Nanobody substitutions against a BadM/Rrf2 family regulator

The target was a BadM/Rrf2 family transcriptional regulator from Hallerella, possibly one domain of it: MKISTRGRYGVRFLIDVAEQGLDTHTTLAEISKRQDISSAYLGQIAVSLKRAGYIRSIKGSNGGFILAKPPSEIQLHDVLGNLEGDLTIVDPPLPTEEETDYRKAIRIGLYQKIDDAITQALRALTLEKLLSKKNLQSYFN

The starting nanobody, numbered sequentially along its chain: QVQLVESGGGLVQAEGSLRLSCLVSGDISVVYNEGWYRQAPGKQREFVARIGITGYIKYADSVRGRFTISKDNSKKTLYLQMGSLQPEDTAVYYCRLDQRAIYWGQGTQVTVSS

Modelled complex:
Amino acid sequence: MKISTRGRYGVRFLIDVAEQGLDTHTTLAEISKRQDISSAYLGQIAVSLKRAGYIRSIKGSNGGFILAKPPSEIQLHDVLGNLEGDLTIVDPPLPTEEETDYRKAIRIGLYQKIDDAITQALRALTLEKLLSKKNLQSYFN
Amino acid sequence: QVQLVESGGGLVQAEGSLRLSCLVSGDISVVYNEGWYRQAPGKQREFVARIGITGYIKYADSVRGRFTISKDNSKKTLYLQMGSLQPEDTAVYYCRLDQRAIYWGQGTQVTVSS
């Protein structure tokens, strides 16, 4: 599994919005300039983040985006899941496919174990925890 | 919880310079941004400058090139160096810090005479 630019840029989007101020909105154009990501691509990411309830939009000529949840309530496992789709290492068996006993043993014994480890690692990680002194602020303080 | 104390305000002649300080104390956790705002008599409080958690600095267009925001983490102090001051810069200047809540200082008066 490799986190795509959609997942990576989505996390950067949320950090960028958070640092502008808890009551301050920012536009796609401003985020695009700060993050060096095209406005068109950020717009696609913003649709997903808004649909999932992480950001709100404010319409109008001075519109923009603001966080819809405090950073302490933004679970990064859910953010990545919403942006990447399924966070599984392999695709599930096709509905028409008969899975042999040994192939099922591989799926459960290896691939599901990897999927569970990823879920466990990310479950406790919020945007606030990512930005804490132990992770991010050590570079700036 | 968190206390912000501004200092360094005063009376200065046009084209002069002034340095504001904001001492941050109390229970400091994740700070998403910190910055300066100002409020002139009869006007709404307006953004002046901020430093985000990633280090990104933003200025209001009206002060870009004249004001410089900086901080000294060892002293827990935020600064605003104000140069080329004009009478329209006259205002009460407030320090602001965003963590789980938004914190404001009490403000320091800056008066620029012509």
């Amino acid at each position: 599994m490799k986190i795509s630019t959609r997942g990576r840029y989505g996390v950067r989007f949320l950090i960028d919005v958070a640092e502008q101020g808890l009551d301050t909105h920012t536009t796609l154009a401003e985020i695009s300039k700060r993050q060096d990501i095209s406005s068109a691509y950020l717009g696609q990411i913003a649709v997903s983040l808004k649909r999932a309830g992480y950001i709100r939009s404010i319409k109008g000529s001075n519109g923009g985006f603001i966080l819809a949840k405090p950073p302490s309530e933004i679970q990064l496992h859910d953010v990545l899941g919403n942006l990447e789709g399924d966070l599984t290492i392999v695709d599930p068996p096709l509905p028409t496919e008969e899975e042999t006993d040994y192939r099922k043993a591989i799926r459960i014994g290896l691939y599901q174990k990897i999927d569970d480890a990823i879920t466990q690692a990310l479950r406790a990680l919020t945007l606030e925890k990512l930005l804490s002194k132990k992770n991010l602020q050590s570079y700036f303080n | 919880q968190v206390q912000l104390v501004e200092s360094g305000g005063g009376l200065v002649q046009a084209e002069g310079s002034l340095r504001l300080s904001c001492l941050v104390s109390g229970d400091i956790s994740v700070v998403y941004n910190e910055g300066w705002y100002r409020q002139a008599p009869g006007k709404q409080r307006e953004f002046v400058a901020r430093i985000g958690i990633t280090g990104y600095i933003k200025y209001a267009d009206s002060v870009r090139g004249r004001f410089t925001i900086s901080k000294d983490n060892s002293k827990k102090t935020l600064y605003l160096q104000m140069g080329s001051l004009q009478p329209e810069d006259t205002a009460v200047y407030y320090c602001r810090l965003d963590q789980r809540a938004i914190y404001w200082g009490q403000g320091t008066q800056v008066t620029v005479s012509s």

However plausible they seem, all structures and binding effects here were computed, not measured.

1. The first mutant had threonine in place of Gly52 (CDR2), glutamine in place of Arg96 and phenylalanine in place of Ile102 (both CDR3). Gly52 had grazed target Glu19, Arg96 had formed a salt bridge with target Asp23, and Ile102 had rested against target Leu22 and Asp23. Should the binder carry these substitutions, its affinity was predicted to fall steeply. No reliable pose emerged, and the starting sequence remained the working design. Losing the charge pair was one possible cause.

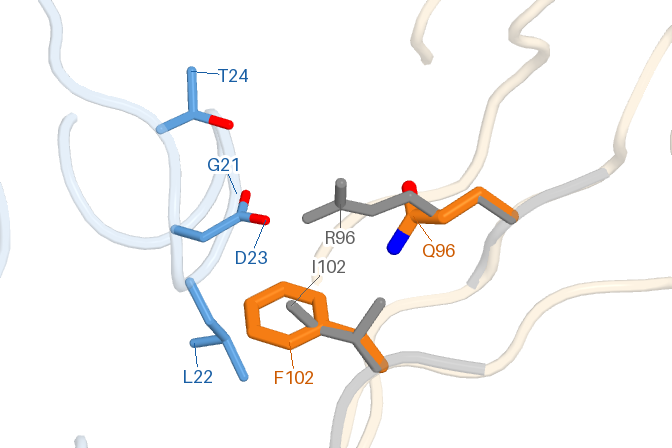
Phenylalanine for Ile102 and glutamine for Arg96 near target Leu22 and Asp23, with old side chains gray, new ones orange and target residues blue. Only one of the repeated predictions is pictured each time, with dashes for its possible hydrogen bonds; only those that persist from model to model count as bonds in the text.

2. Glutamate went in place of Ser29 (CDR1), tyrosine in place of Arg50 (CDR2) and arginine in place of Gly52. Ser29 had no lasting partner, Arg50 had hydrogen-bonded to target Gln20, and Gly52 lay at the edge of target Glu19. Per the model, this set probably impaired recognition severely, and it was dropped. No convincing complex formed, perhaps because a long side chain could not fit where glycine had been.

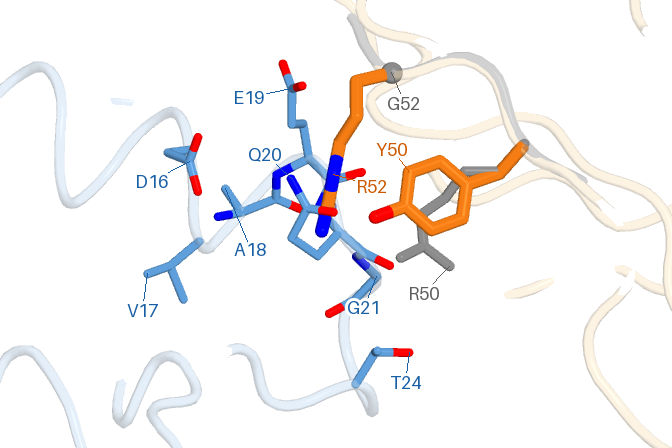
Arginine for Gly52 and tyrosine for Arg50 near target Glu19 and Gln20.

3. This mutant carried aspartate in place of Asn33 (CDR1), with histidine in place of Ile53 and proline in place of Thr54 (both CDR2). Asn33 and Thr54 had hydrogen-bonded to target Glu19, and Ile53 had touched target Leu131. Against the working design, the mutant lost heavily on predicted affinity and was discarded. Its placement was uncertain, but aspartate could have repelled Glu19, and proline lacks a backbone NH to donate.

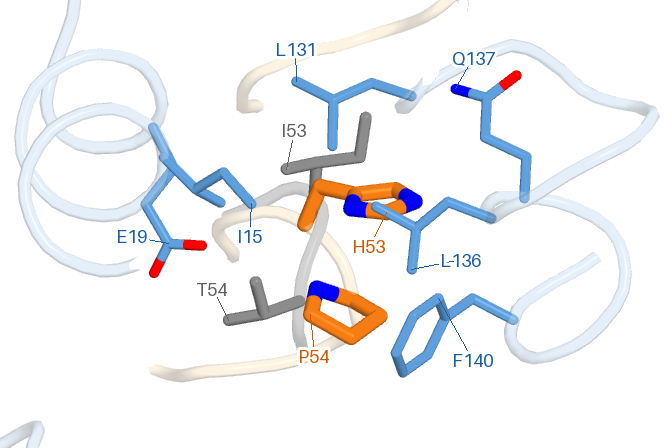
Histidine for Ile53 and proline for Thr54 near target Glu19 and Leu131.

4. Tryptophan went in place of Tyr32 (CDR1) and lysine in place of Arg100 (CDR3). The tyrosine had sat against target Ala18, Pro71 and Leu131, while the arginine had paired with target Glu128. Looking at these substitutions, the computed binding verdict was favorable, and the mutant became the working design. Trp32 kept the old contacts and added target Glu19 and Leu127, while Lys100 preserved the salt bridge. The larger ring may have covered more nonpolar surface, though neither change was tried alone.

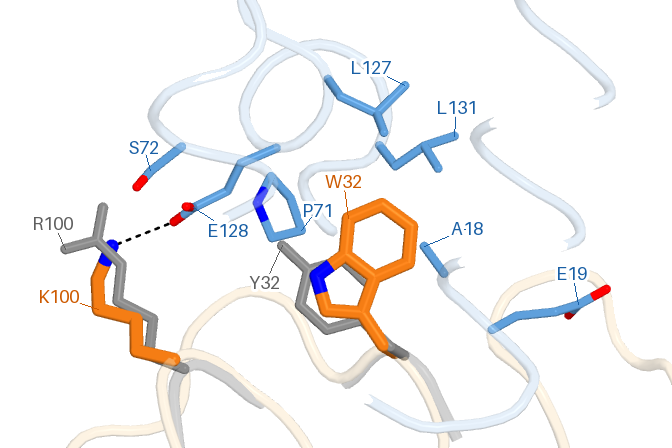
Tryptophan for Tyr32 and lysine for Arg100 near target Ala18, Pro71, Glu128 and Leu131.

5. Next came arginine in place of Gly52, which had skimmed target Glu19, and asparagine in place of Arg96, the partner of target Asp23. Should the binder carry both, its affinity was expected to drop sharply, so neither was kept. The model found no dependable pose. Crowding at binder position 52 or the missing charge at 96 could each have explained this.

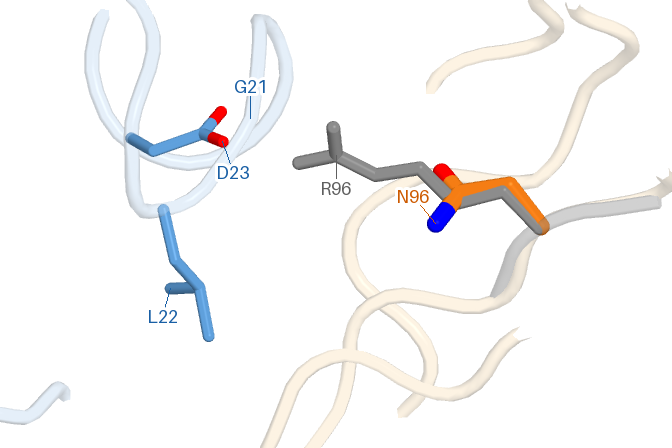
Asparagine for Arg96 near target Gly21, Leu22 and Asp23.

6. The substitutions were arginine in place of Trp32, aspartate in place of Ile53 and methionine in place of Tyr56 (CDR2). Trp32 and Ile53 had both leaned on target Leu131, Ile53's backbone had bonded to target Glu19, and Tyr56 had lain against target Arg34. Per the model, the trio probably did great harm to recognition, and it was set aside. No trustworthy pose was found, plausibly because charged groups are costly to bury against a nonpolar patch.

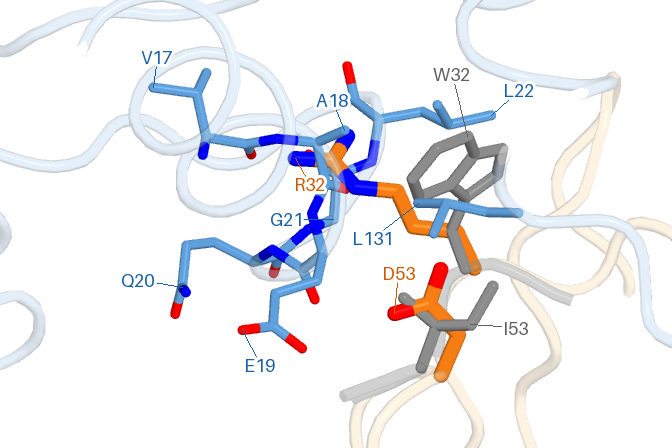
Arginine for Trp32 and aspartate for Ile53 near target Ala18, Glu19 and Leu131.

7. Glutamine went in place of Val30 (CDR1) and phenylalanine in place of Asp98 (CDR3). Val30 had nestled against target Glu128, Leu131 and Ser132, and Asp98 had hydrogen-bonded to the backbone of target Leu22. Against the working design, this mutant lost badly on modelled affinity and went no further. Its pose was unresolved. Giving up a compact nonpolar group or a hydrogen-bond acceptor may have been responsible.

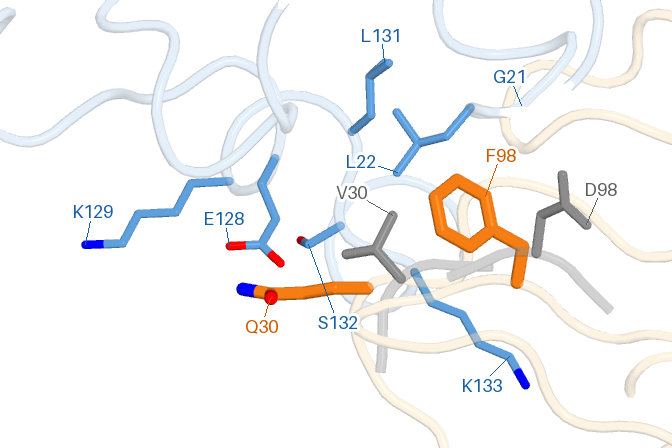
Glutamine for Val30 and phenylalanine for Asp98 near target Leu22, Glu128 and Leu131.

8. This mutant had proline in place of Arg50, arginine in place of Tyr56 and arginine in place of Lys100. The old residues had engaged target Gln20, Arg34 and Glu128, respectively. Looking at this set, the predicted binding verdict was favorable, and all three were carried forward. Pro50 made no steady contact, Arg56 added a hydrogen bond to the backbone of target Arg34, and Arg100 kept the salt bridge. Binder Asn33 gained contact with target Gln20 and Gly21, and binder Lys71 with target Tyr139, while Ile53 lost its backbone bond to target Glu19. These gains may have outweighed the losses.

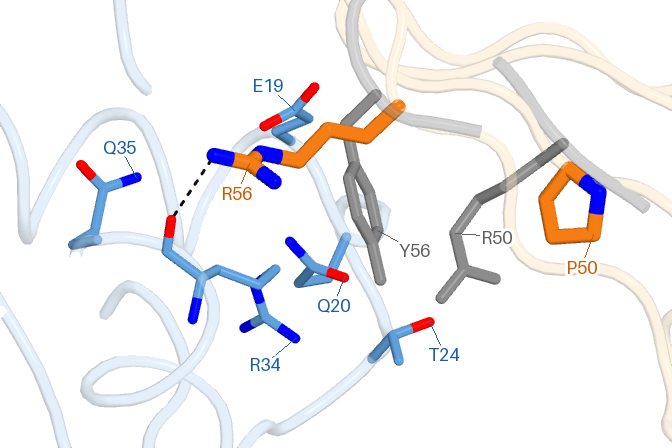
Arginine for Tyr56 and proline for Arg50 near target Gln20 and Arg34.

9. Methionine went in place of Val31 (CDR1), tyrosine in place of Gly52 and methionine in place of Ile53. Val31 had no regular partner, Gly52's backbone had bonded to target Tyr139, and Ile53 had touched target Glu19, Leu131 and Leu136. Should the binder carry these, its affinity was predicted to plunge, so the working design stood. No credible pose resulted, and bulk at binder position 52 was again a suspect.

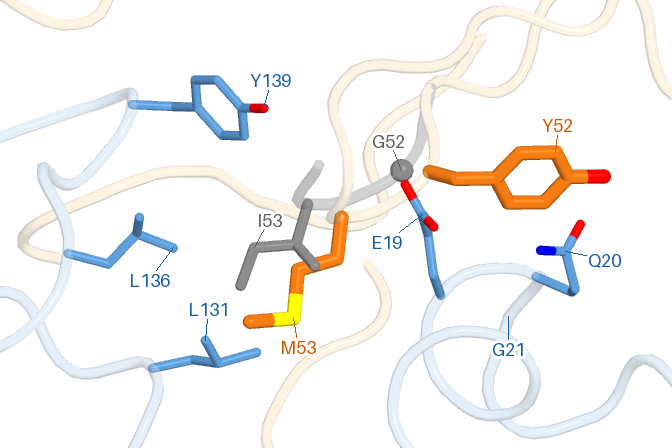
Methionine for Ile53 and tyrosine for Gly52 near target Glu19, Leu136 and Tyr139.

10. The mutant combined tyrosine in place of Trp32, aspartate in place of Gly52 and glutamine in place of Arg96. Trp32 had covered target Ala18, Pro71, Leu127 and Leu131, Gly52 had bonded to target Tyr139, and Arg96 had paired with target Asp23. Per the model, the combination probably weakened recognition greatly, and it was rejected. No firm pose emerged. Since earlier designs had accommodated Tyr32, the other substitutions were likelier causes.

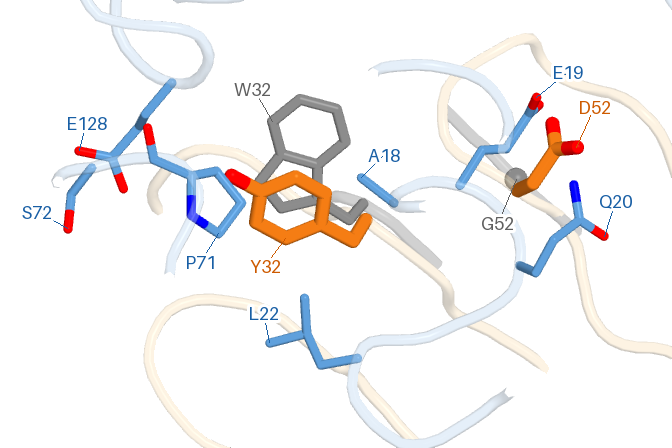
Tyrosine for Trp32 and aspartate for Gly52 near target Ala18, Glu19 and Pro71.

11. Tyrosine went in place of Trp32 and phenylalanine in place of Ile53, both of which had rested on target Leu131 and nearby residues. Against the working design, the pair lost on predicted affinity and was not adopted. The binder shifted. Tyr32 exchanged target Leu127 for Leu22, and Phe53 reached target Ile15 and Phe140 but left Leu136. Binder Thr54 also met Phe140, Arg56 formed a salt bridge with target Glu19, and Lys71 lost target Tyr139. This mixed exchange did not clearly explain the decline.

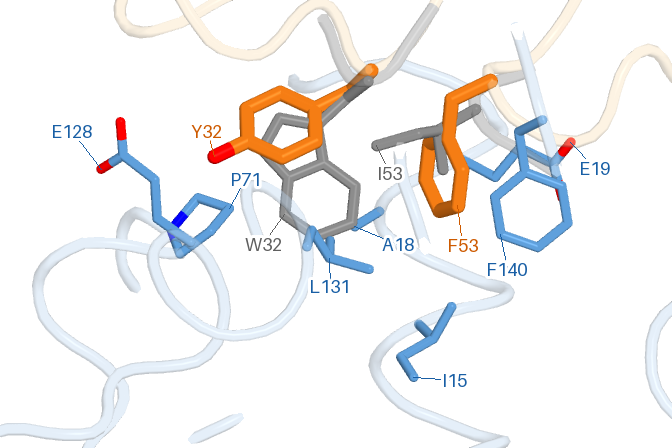
Tyrosine for Trp32 and phenylalanine for Ile53 near target Ile15, Pro71, Leu131 and Phe140.

12. This mutant had arginine in place of Pro50, which lacked a steady partner, and phenylalanine in place of Ile53, which had contacted target Glu19, Leu131 and Leu136. Looking at these two, the computed binding verdict was unfavorable, and neither was retained. Arg50 regained a hydrogen bond to target Gln20, while Phe53 touched Leu131 and bonded through its backbone to Glu19 but missed Leu136. Binder Asn33 lost target Gln20 and Gly21, and binder Lys71 lost target Tyr139. The restored bonds apparently did not repay the lost packing.

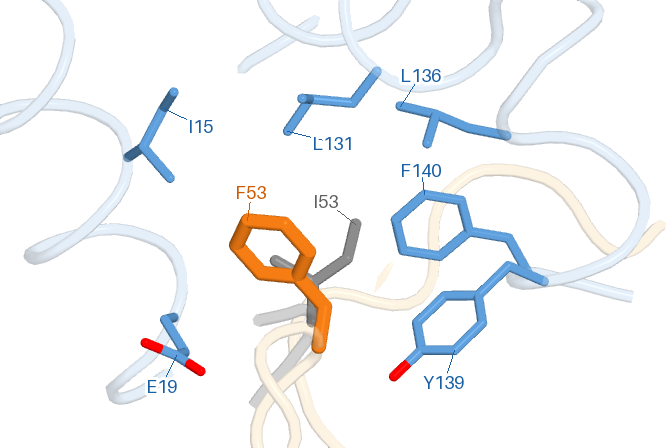
Phenylalanine for Ile53 near target Glu19, Leu131 and Leu136.

13. Methionine went in place of Arg56, which had bonded to target Arg34, and tyrosine in place of Arg96, which had paired with target Asp23. Should the binder carry both, its affinity was expected to fall a long way, and the mutant was dropped. It had no reliable pose. Removing two positive charges facing acidic target residues was a plausible cause.

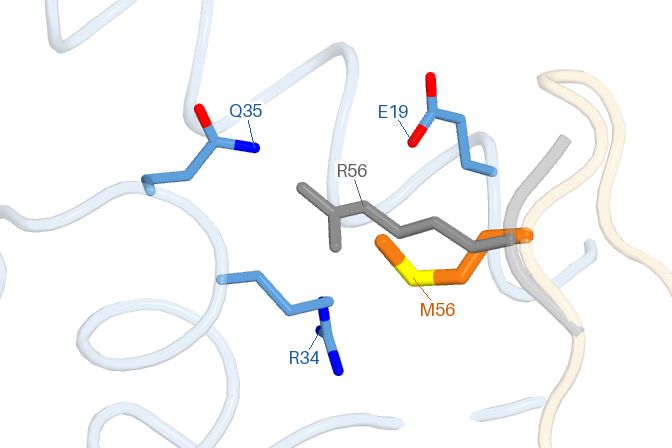
Methionine for Arg56 near target Glu19 and Arg34.

14. The substitutions were serine in place of Gly52, glutamine in place of Ile53 and tyrosine in place of Arg100. Gly52 had bonded to target Tyr139, Ile53 had lain against target Leu131 and Leu136, and Arg100 had paired with target Glu128. Per the model, they probably damaged recognition profoundly, leaving the working design unchanged. The complex could not be placed with confidence. The loss of glycine's compactness, a nonpolar contact or a salt bridge could each have contributed.

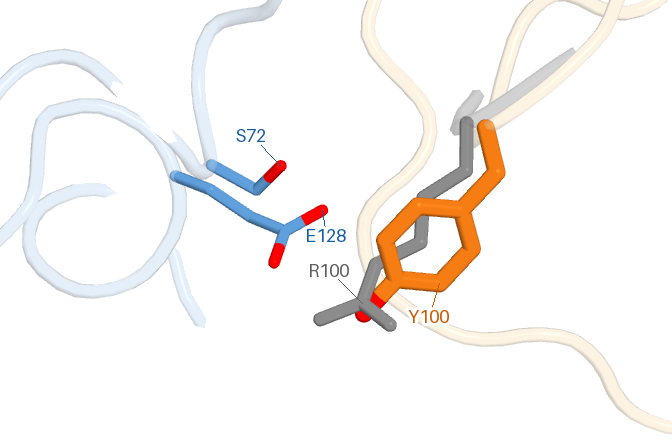
Tyrosine for Arg100 near target Ser72 and Glu128.

15. Tyrosine went in place of Trp32, proline in place of Asn33 and phenylalanine in place of Ile53. Trp32 and Ile53 had shared target Leu131, while Asn33 had bonded to the backbone of target Glu19 and touched Gln20 and Gly21. Against the working design, the mutant lost by a wide margin on predicted affinity and was discarded. Unlike mutant 11, which differed only in retaining Asn33, it had no convincing pose. Proline probably removed a needed hydrogen bond or distorted the loop.

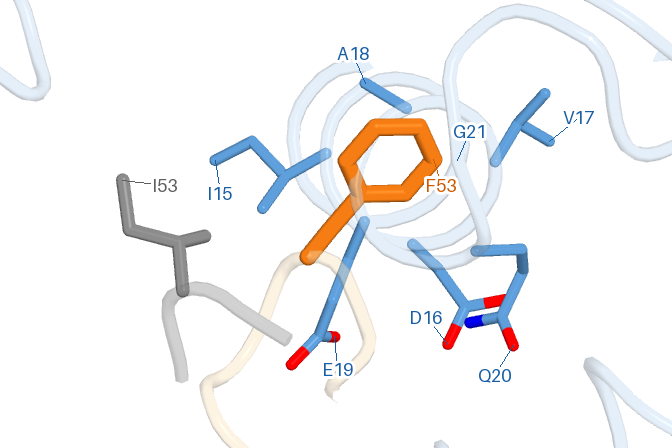
Phenylalanine for Ile53 near target Ile15, Ala18 and Glu19.

16. This mutant carried tyrosine in place of Trp32, phenylalanine in place of Ile53 and serine in place of Gln99 (CDR3). Trp32 had covered the patch around target Pro71, Ile53 had met target Glu19, Leu131 and Leu136, and Gln99 had only brushed target Leu22. Looking at this set, the predicted binding verdict was favorable, and it became the working design. The binder shifted, and Tyr32 hydrogen-bonded to target Glu128. Phe53 kept the isoleucine's contacts, added target Ile15, Gln137 and Phe140, and bonded through its backbone to Glu19. Binder Arg56 paired with Glu19 and Ser29 made a backbone bond to target Lys133, although Lys71 lost target Tyr139. Only Ser99 distinguished this mutant from mutant 11, yet it too merely brushed Leu22, so its benefit was presumably indirect.

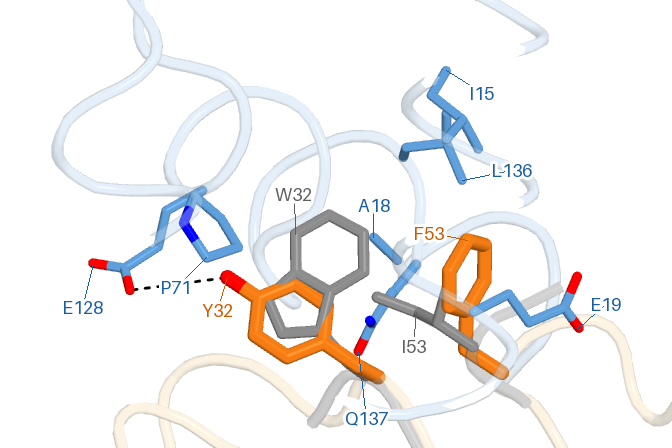
Tyrosine for Trp32 and phenylalanine for Ile53 near target Ile15, Glu19, Glu128 and Leu136.

Mutant 16 was the best design overall, predicted to bind far better than the start and with a confidently modelled interface. Its net changes were Pro50, Phe53, Arg56 and Ser99: QVQLVESGGGLVQAEGSLRLSCLVSGDISVVYNEGWYRQAPGKQREFVAPIGFTGRIKYADSVRGRFTISKDNSKKTLYLQMGSLQPEDTAVYYCRLDSRAIYWGQGTQVTVSS

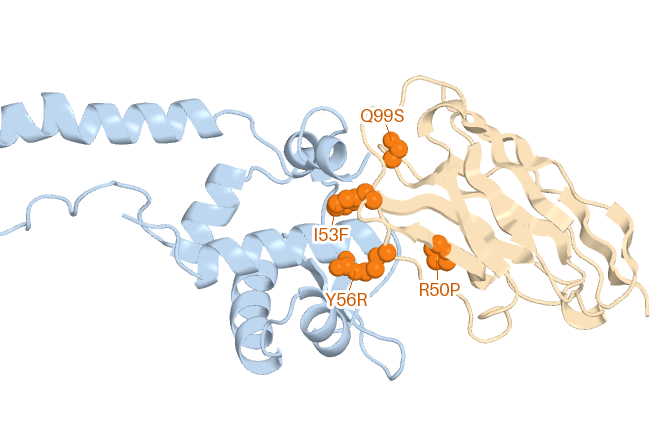
The whole final complex, with the target pale blue, the binder pale orange and side chains that differ from the start as orange spheres.

For this target, the predictions favored nonpolar cover around its Leu131, supplied by a compact valine at binder position 30, an aromatic ring at 32 and isoleucine or phenylalanine at 53. Phenylalanine came out ahead only alongside Tyr32 and Ser99. They also favored hydrogen bonds from binder Asn33 and Thr54 to target Glu19, and positive side chains at binder positions 56, 96 and 100 facing target Glu19, Asp23 and Glu128. Binder Asp98 and Ile102 held the loop around target Leu22, whereas Arg50's bonds to target Gln20 appeared dispensable.

The predictions disfavored proline at binder position 33. Every mutant that replaced Gly52, removed the charge of Arg96 or put a polar residue at 53 also fared much worse, although those substitutions always came with others and their individual costs remained inferences.